The binder covers a patch of strands and loops on the cytotoxic translational repressor of a toxin-antitoxin stability system from Eubacteriales, where hydrophobic side chains lie among charged ones, mostly basic.

Target sequence: MRFVTTEKFERSFNRLSNQHALAVEKAIRMLTENTKHPSLRVKRVKGTKDIWEASATRSLRITFRFLAPDLIQLRNVGTHEQVFRPPY

Starting nanobody: QWQLVESGGGLVQAGGSLRLSCTASGFTVSDYPMAWYRQTAGNEREWVAFITDDGEIGYAKSVKGRFTISRDNAKNTVYLQMNSLKPEDTAVYYCATAEVLESGEVEFHWGQGTPVTVSS

The predicted pose of the binder on its target:
Amino acid sequence: MRFVTTEKFERSFNRLSNQHALAVEKAIRMLTENTKHPSLRVKRVKGTKDIWEASATRSLRITFRFLAPDLIQLRNVGTHEQVFRPPY
Amino acid sequence: QWQLVESGGGLVQAGGSLRLSCTASGFTVSDYPMAWYRQTAGNEREWVAFITDDGEIGYAKSVKGRFTISRDNAKNTVYLQMNSLKPEDTAVYYCATAEVLESGEVEFHWGQGTPVTVSS
């Protein structure tokens, strides 16, 4: 599994503390290995056509979507309040 | 039923150009992300380019600056313009998309592929 990022994801990622950035990097690696990894708690965001969320920590969420086979787009990262806003 | 049909592949000299087409039926290409992949013998398919429903575009590092993805919504078709072709671009090229089903599951759709050979 490969990934690409949005500009919003890059900006949000760059605002993270070092500790949070490491947790997010680990979660991204796990996503690329297996999107069904239980600790990621991957689920579709209610009310969206194609947005998914994964948990990097108890409080940090990554939003993403599937662009094509073996390719995901990372869209935003942050707390629940920060990421669960359109366009996600 | 969703279908994707590629065309435009062939034999071309190094440094030459080809334009590939991917025509869709059963869905509207502007409503979903679309991608081009390629596969060389004995290797996994690798993504080459994507275009999203909201117009975001990305390229694999190996083709950036040489390949251009575009979309013609009136023809329900996505294109891959391949310029400055190299022998390493020799592959079968596929278009693909992801369908999100009512169940929430993701189903992937591929075309049949169009072969491209770049001779030195």

At the start, the binder's Trp47 and Phe50 cover target Val4 and Leu71, while Tyr37, Ala96, Phe108 and Trp110 gather around target Pro69. Residues belong to the binder unless marked as the target's, and numbering is sequential along each chain. All structures and binding outcomes here are computed, not measured.

## Mutant 1: position 52

Carrying glutamine in place of Thr52, the binder probably binds far more weakly than the starting design. This CDR2 threonine rests against target Arg65. Glutamine yields no reliable model of the complex, so poor fit of the longer side chain is only a guess.

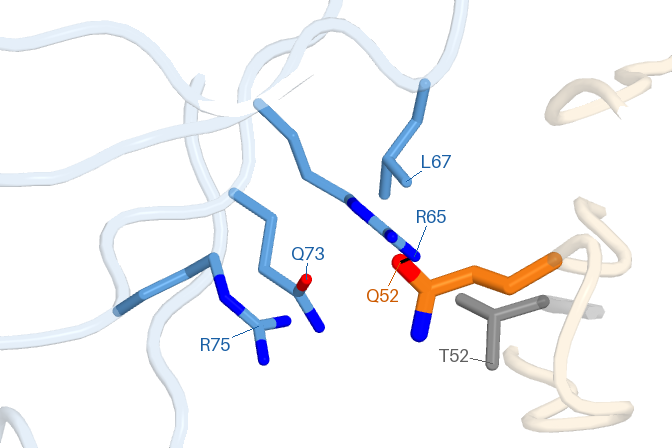
Glutamine (orange) in place of Thr52 (gray), with target Arg65, Leu67, Gln73 and Arg75 in blue. In every panel, a dashed line is a polar contact in that particular model; some don't hold up in repeat predictions, and the text doesn't count them.

## Mutant 2: position 100

Tyrosine in place of Val100: a better predicted binder, which becomes the current lead. In CDR3, valine touches target Asp50. Tyrosine keeps that contact, reaches target Trp52 and hydrogen-bonds to the backbone of target Phe66, suggesting that both ring and hydroxyl are useful. The Leu101 backbone also gains a hydrogen bond to target Arg44.

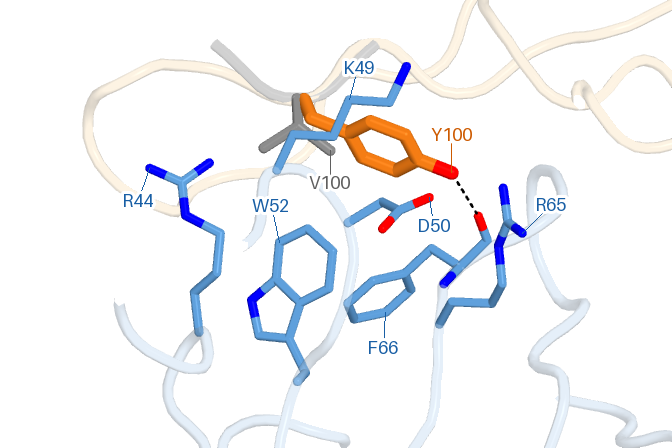
Tyrosine in place of Val100, with target Asp50, Trp52 and Phe66.

## Mutant 3: position 53

Introducing lysine in place of Asp53 increases predicted affinity, and the mutation is kept. The CDR2 aspartate forms salt bridges with target Lys49 and Arg65 but sits near the like charge of target Asp50. Lysine pairs with that acid instead. Turning repulsion into attraction apparently outweighs losing the old bridges, along with hydrogen bonds from the Asp31 backbone to target Lys49 and from Glu56 to target Gln73.

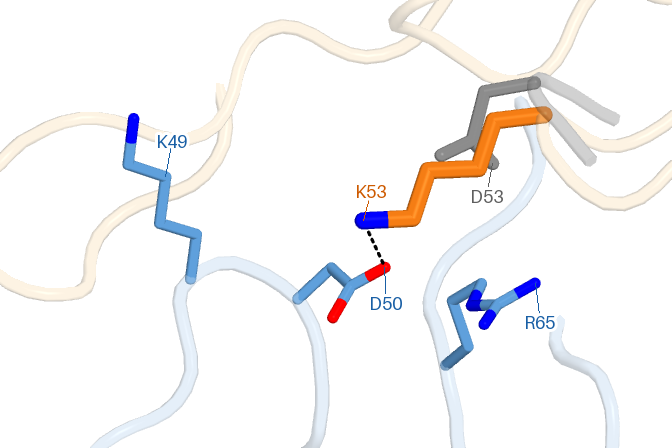
Lysine in place of Asp53, with target Lys49, Asp50 and Arg65.

## Mutant 4: positions 33 and 104

With serine in place of Pro33 and aspartate in place of Gly104, the binder is probably stronger, and it becomes the current lead. In CDR1, serine touches target Leu67 just as proline does. In CDR3, aspartate keeps the backbone hydrogen bond to target Trp52 and adds packing and a salt bridge with target Arg44. Ala98 gains contact with target Phe66, while Glu102 loses its backbone hydrogen bond to target Arg44. The new charge pair may help, but neither mutation is tested alone.

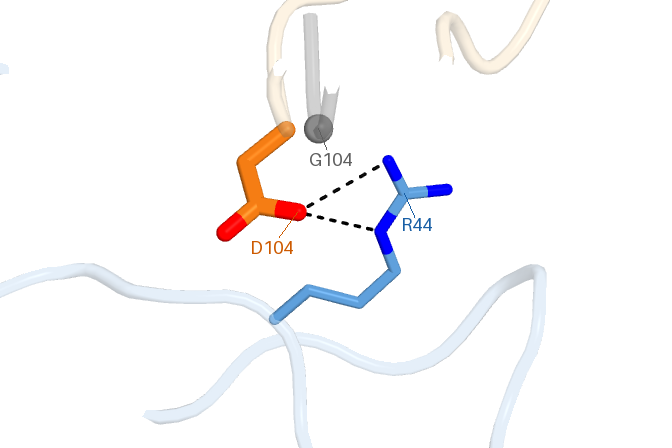
Aspartate in place of Gly104, with target Arg44.

## Mutant 5: position 103

Glutamate in place of Ser103: essentially no change in predicted binding, so the current lead stays. This CDR3 serine only grazes target Arg44, and glutamate finds no lasting partner. Asp104 trades its backbone hydrogen bond to target Trp52 for one to the backbone of target Arg44.

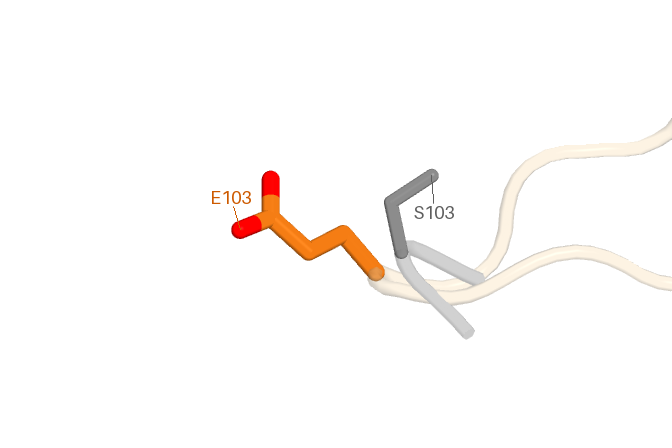
Glutamate in place of Ser103, with no target residue near enough to show.

## Mutant 6: positions 103 and 108

Introducing glycine in place of Ser103 and methionine in place of Phe108 sharply decreases predicted affinity. The CDR3 phenylalanine lies against target Ala68 and Pro69, whereas methionine reaches only the proline, and glycine makes no stable contact. Ala98 leaves target Phe66, and Asp104 loses its backbone bond to target Trp52. The missing ring, a more flexible loop or both could be responsible.

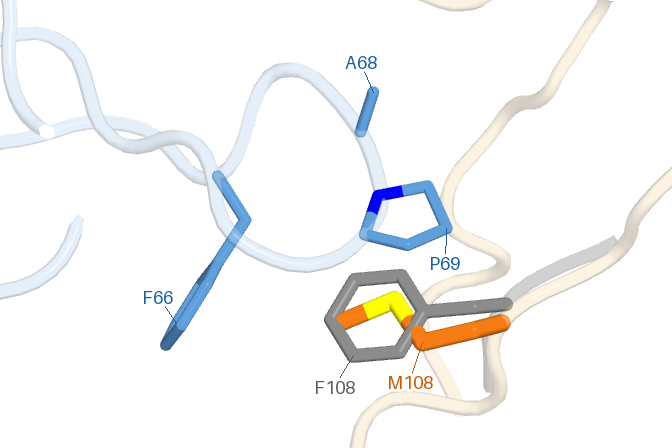
Methionine in place of Phe108, with target Phe66, Ala68 and Pro69.

## Mutant 7: positions 33 and 105

Carrying aspartate in place of Ser33 and lysine in place of Glu105, the binder is probably far weaker than the current lead. Aspartate still touches target Leu67 and adds a salt bridge to target Arg65. In CDR3, lysine gives up glutamate's bridge to target Lys36 and makes a backbone hydrogen bond to target Arg44. Tyr32 loses its hydrogen bond to target Lys49, Glu56 its bridge to target Arg75, and Ala98 its contact with target Phe66. The charge reversal is a plausible cause, though it is not isolated.

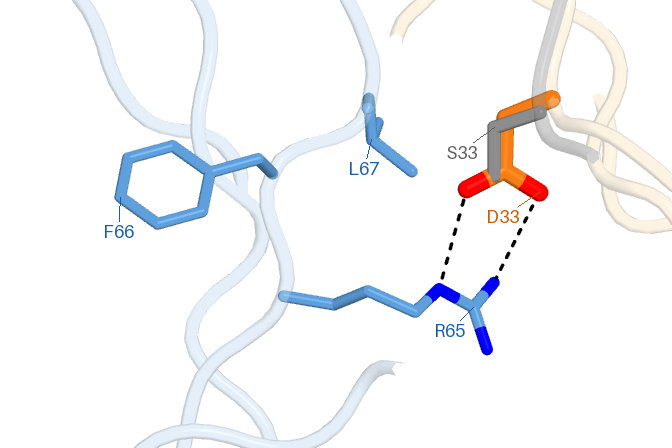
Aspartate in place of Ser33, with target Arg65, Phe66 and Leu67.

## Mutant 8: position 53

Asparagine in place of Lys53: a worse predicted binder. The salt bridge to target Asp50 gives way to a hydrogen bond with target Arg65, which Thr52 now touches too. These neutral contacts seem not to replace the charge pair.

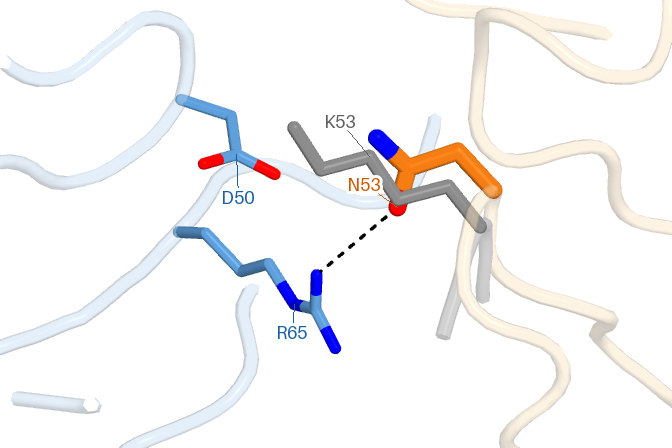
Asparagine in place of Lys53, with target Asp50 and Arg65.

## Mutant 9: position 108

Introducing tyrosine in place of Phe108 leaves predicted affinity about the same, and phenylalanine stays. Either ring rests on target Ala68 and Pro69, and the hydroxyl appears to add nothing.

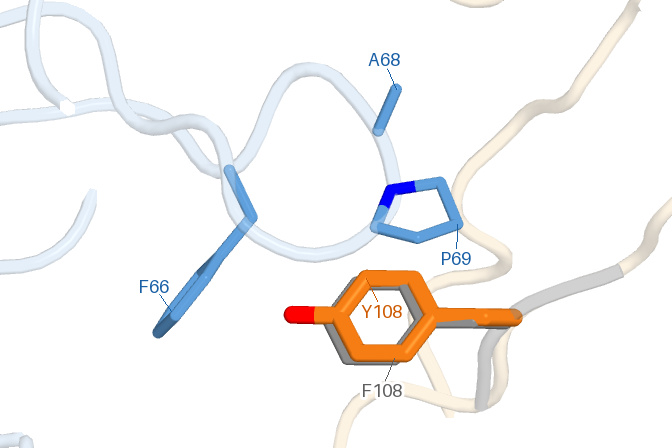
Tyrosine in place of Phe108, with target Phe66, Ala68 and Pro69.

## Mutant 10: position 53

With aspartate back in place of Lys53, the binder is probably weaker than the current lead. The bridges to target Lys49 and Arg65 return, as does the Asp31 backbone bond, but an acid again faces target Asp50. Tyr32 also parts from target Lys49, and Ala98 from target Phe66. This supports the idea that complementing target Asp50 matters most at this position.

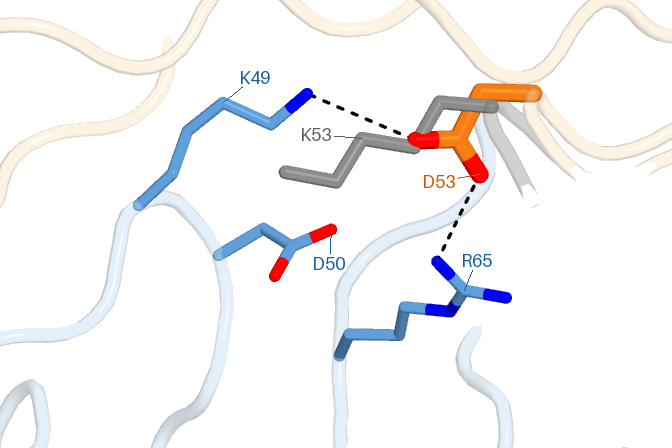
Aspartate in place of Lys53, with target Lys49, Asp50 and Arg65.

## Mutant 11: positions 102 and 108

Tyrosine in place of Glu102 and tryptophan in place of Phe108: a much worse predicted binder. Either residue at CDR3 position 102 merely brushes target Arg44. Tryptophan keeps phenylalanine's contacts and adds target Phe66, while Tyr37, Lys53 and Asp104 gain packing. However, Tyr37 loses its hydrogen bond to the backbone of target Pro69, Tyr32 its bond to target Lys49, and Ala98 its contact with target Phe66. The larger ring may shift the interface, but the mutations cannot be judged separately.

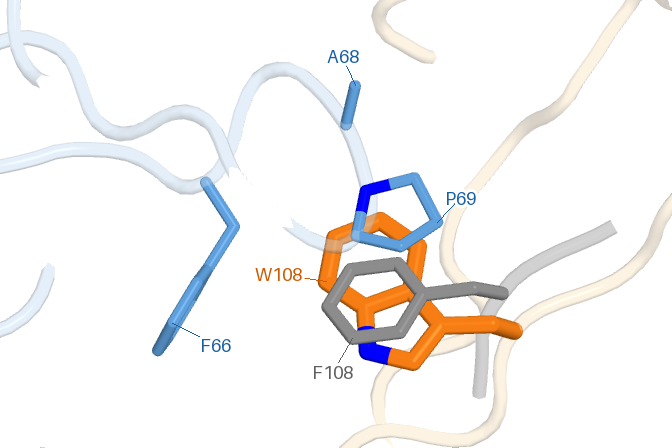
Tryptophan in place of Phe108, with target Phe66, Ala68 and Pro69.

## Mutant 12: position 104

Introducing tryptophan in place of Asp104 decreases modelled affinity. Aspartate's packing and salt bridge with target Arg44 disappear, along with its backbone bond to target Trp52. Tryptophan only skims those residues and target Lys43, so bulk seems a poor substitute for the small acid.

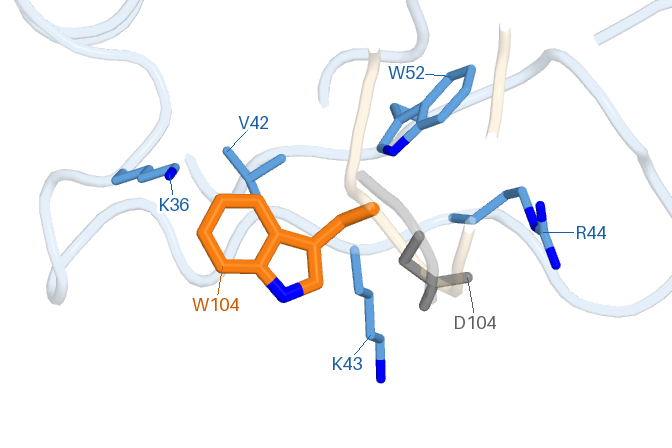
Tryptophan in place of Asp104, with target Lys43, Arg44 and Trp52.

## Mutant 13: position 33

Carrying tyrosine in place of Ser33, the binder is probably far weaker than the current lead. Serine sits against target Leu67, where a large ring may lack room. The mutant cannot be placed reliably on the target, so this remains conjecture.

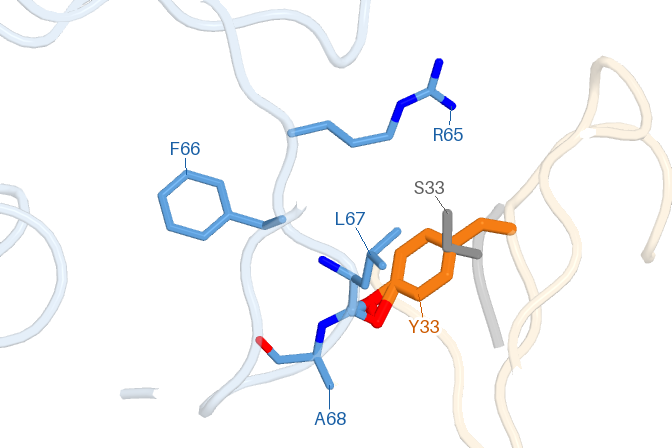
Tyrosine in place of Ser33, with target Arg65, Phe66, Leu67 and Ala68.

## Mutant 14: position 32

Glutamine in place of Tyr32: little change in expected binding, and tyrosine stays. The CDR1 tyrosine leans on and hydrogen-bonds to target Lys49, whereas glutamine has no consistent contact. Asp104 also loses its backbone bond to target Trp52. These interactions appear dispensable.

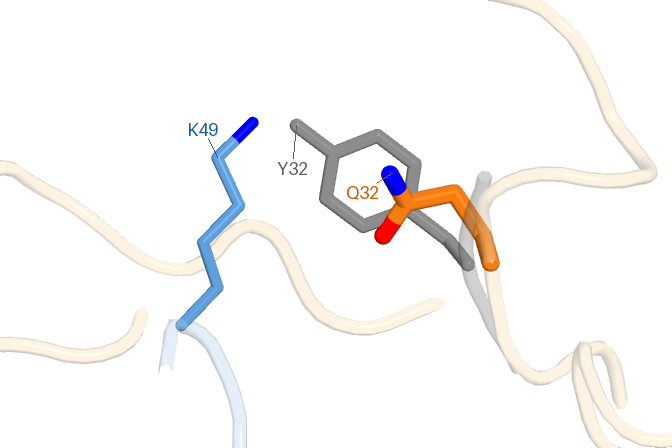
Glutamine in place of Tyr32, with target Lys49.

## Mutant 15: position 105

Introducing aspartate in place of Glu105 leaves computed affinity roughly unchanged, and the current lead stands. Both acids pair with target Lys36, suggesting that side-chain length matters little here.

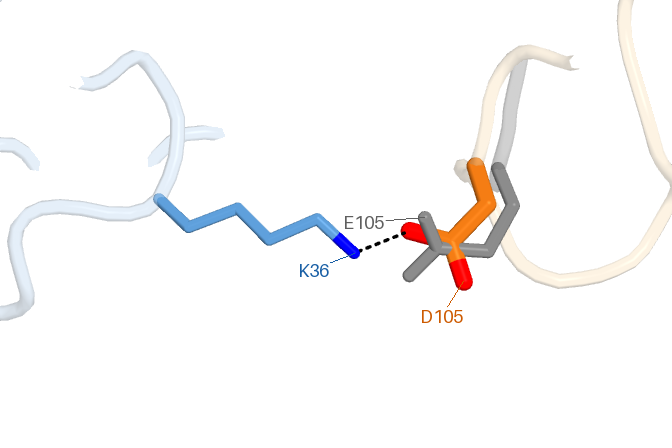
Aspartate in place of Glu105, with target Lys36.

## Mutant 16: positions 100 and 104

With alanine in place of Tyr100 and glutamate in place of Asp104, the binder is probably much weaker. Alanine loses tyrosine's packing against target Lys49, Asp50 and Trp52 and its bond to the backbone of target Phe66. Glutamate touches target Trp52 but lacks aspartate's backbone bond there and its bridge to target Arg44. Tyr32 and Glu105 also lose their partners, target Lys49 and Lys36. Either mutation could drive the decline.

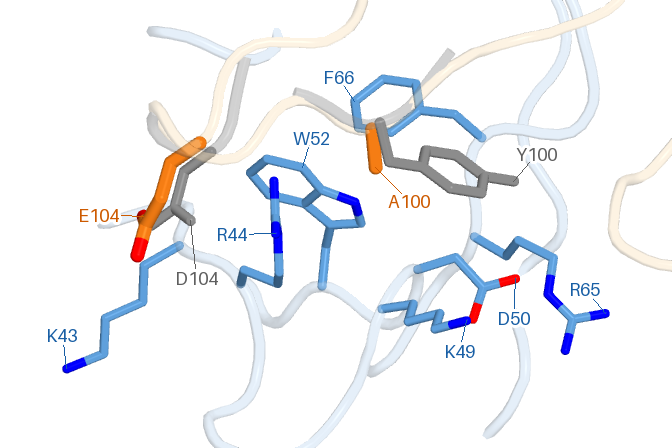
Alanine in place of Tyr100 and glutamate in place of Asp104, with target Arg44, Lys49, Asp50, Trp52 and Phe66.

## Mutant 17: position 33

Arginine in place of Ser33: a far worse predicted binder. No dependable arrangement of the complex emerges, so contacts cannot explain the result. As with tyrosine, crowding where serine meets target Leu67 is possible.

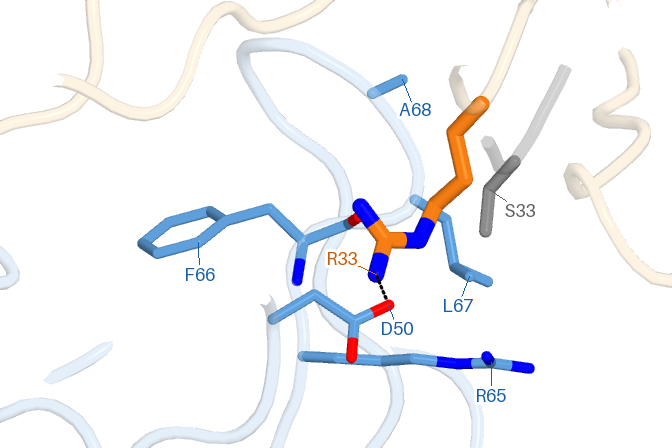
Arginine in place of Ser33, with target Asp50, Arg65 and Leu67.

## The final design

The best design overall is mutant 4, predicted to bind far better than the start, with a confidently modelled interface. It carries serine in place of Pro33, lysine in place of Asp53, tyrosine in place of Val100 and aspartate in place of Gly104.

Final sequence: QWQLVESGGGLVQAGGSLRLSCTASGFTVSDYSMAWYRQTAGNEREWVAFITKDGEIGYAKSVKGRFTISRDNAKNTVYLQMNSLKPEDTAVYYCATAEYLESDEVEFHWGQGTPVTVSS

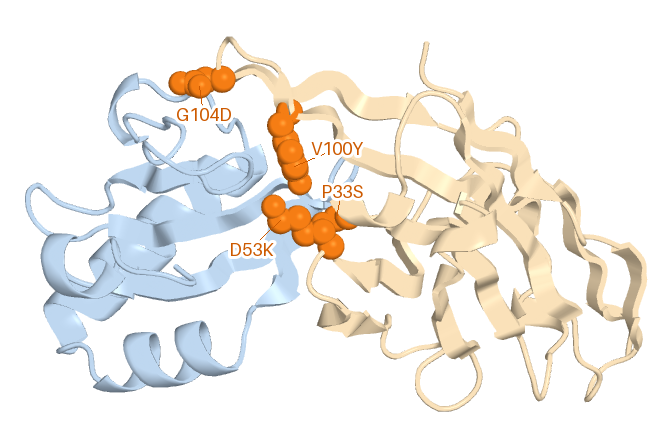
The final complex, with the target pale blue, the binder pale orange and the mutated side chains as orange spheres.

## What the target wants

The predictions favor hydrophobic packing bordered by matched charges. Tyrosine at binder position 100 reaches target Trp52 and the backbone of target Phe66, and either phenylalanine or tyrosine at 108 covers target Ala68 and Pro69. Tyr37, Trp47, Phe50, Val106 and Trp110 supply much of the remaining packing, though none is varied.

Among the charges, the predictions favor lysine at 53 opposite target Asp50, aspartate at 104 beside target Arg44, and either acid at 105 near target Lys36. The untested Asp54 and Glu56 pair with target arginines. Positions 32 and 103 look more tolerant, while 33 seems to need a small residue.

The models argue against tyrosine or arginine at 33, glutamine at 52, aspartate or asparagine at 53, and tryptophan at 104. Methionine or tryptophan at 108 and lysine at 105 are also suspect, although each appears only alongside another mutation.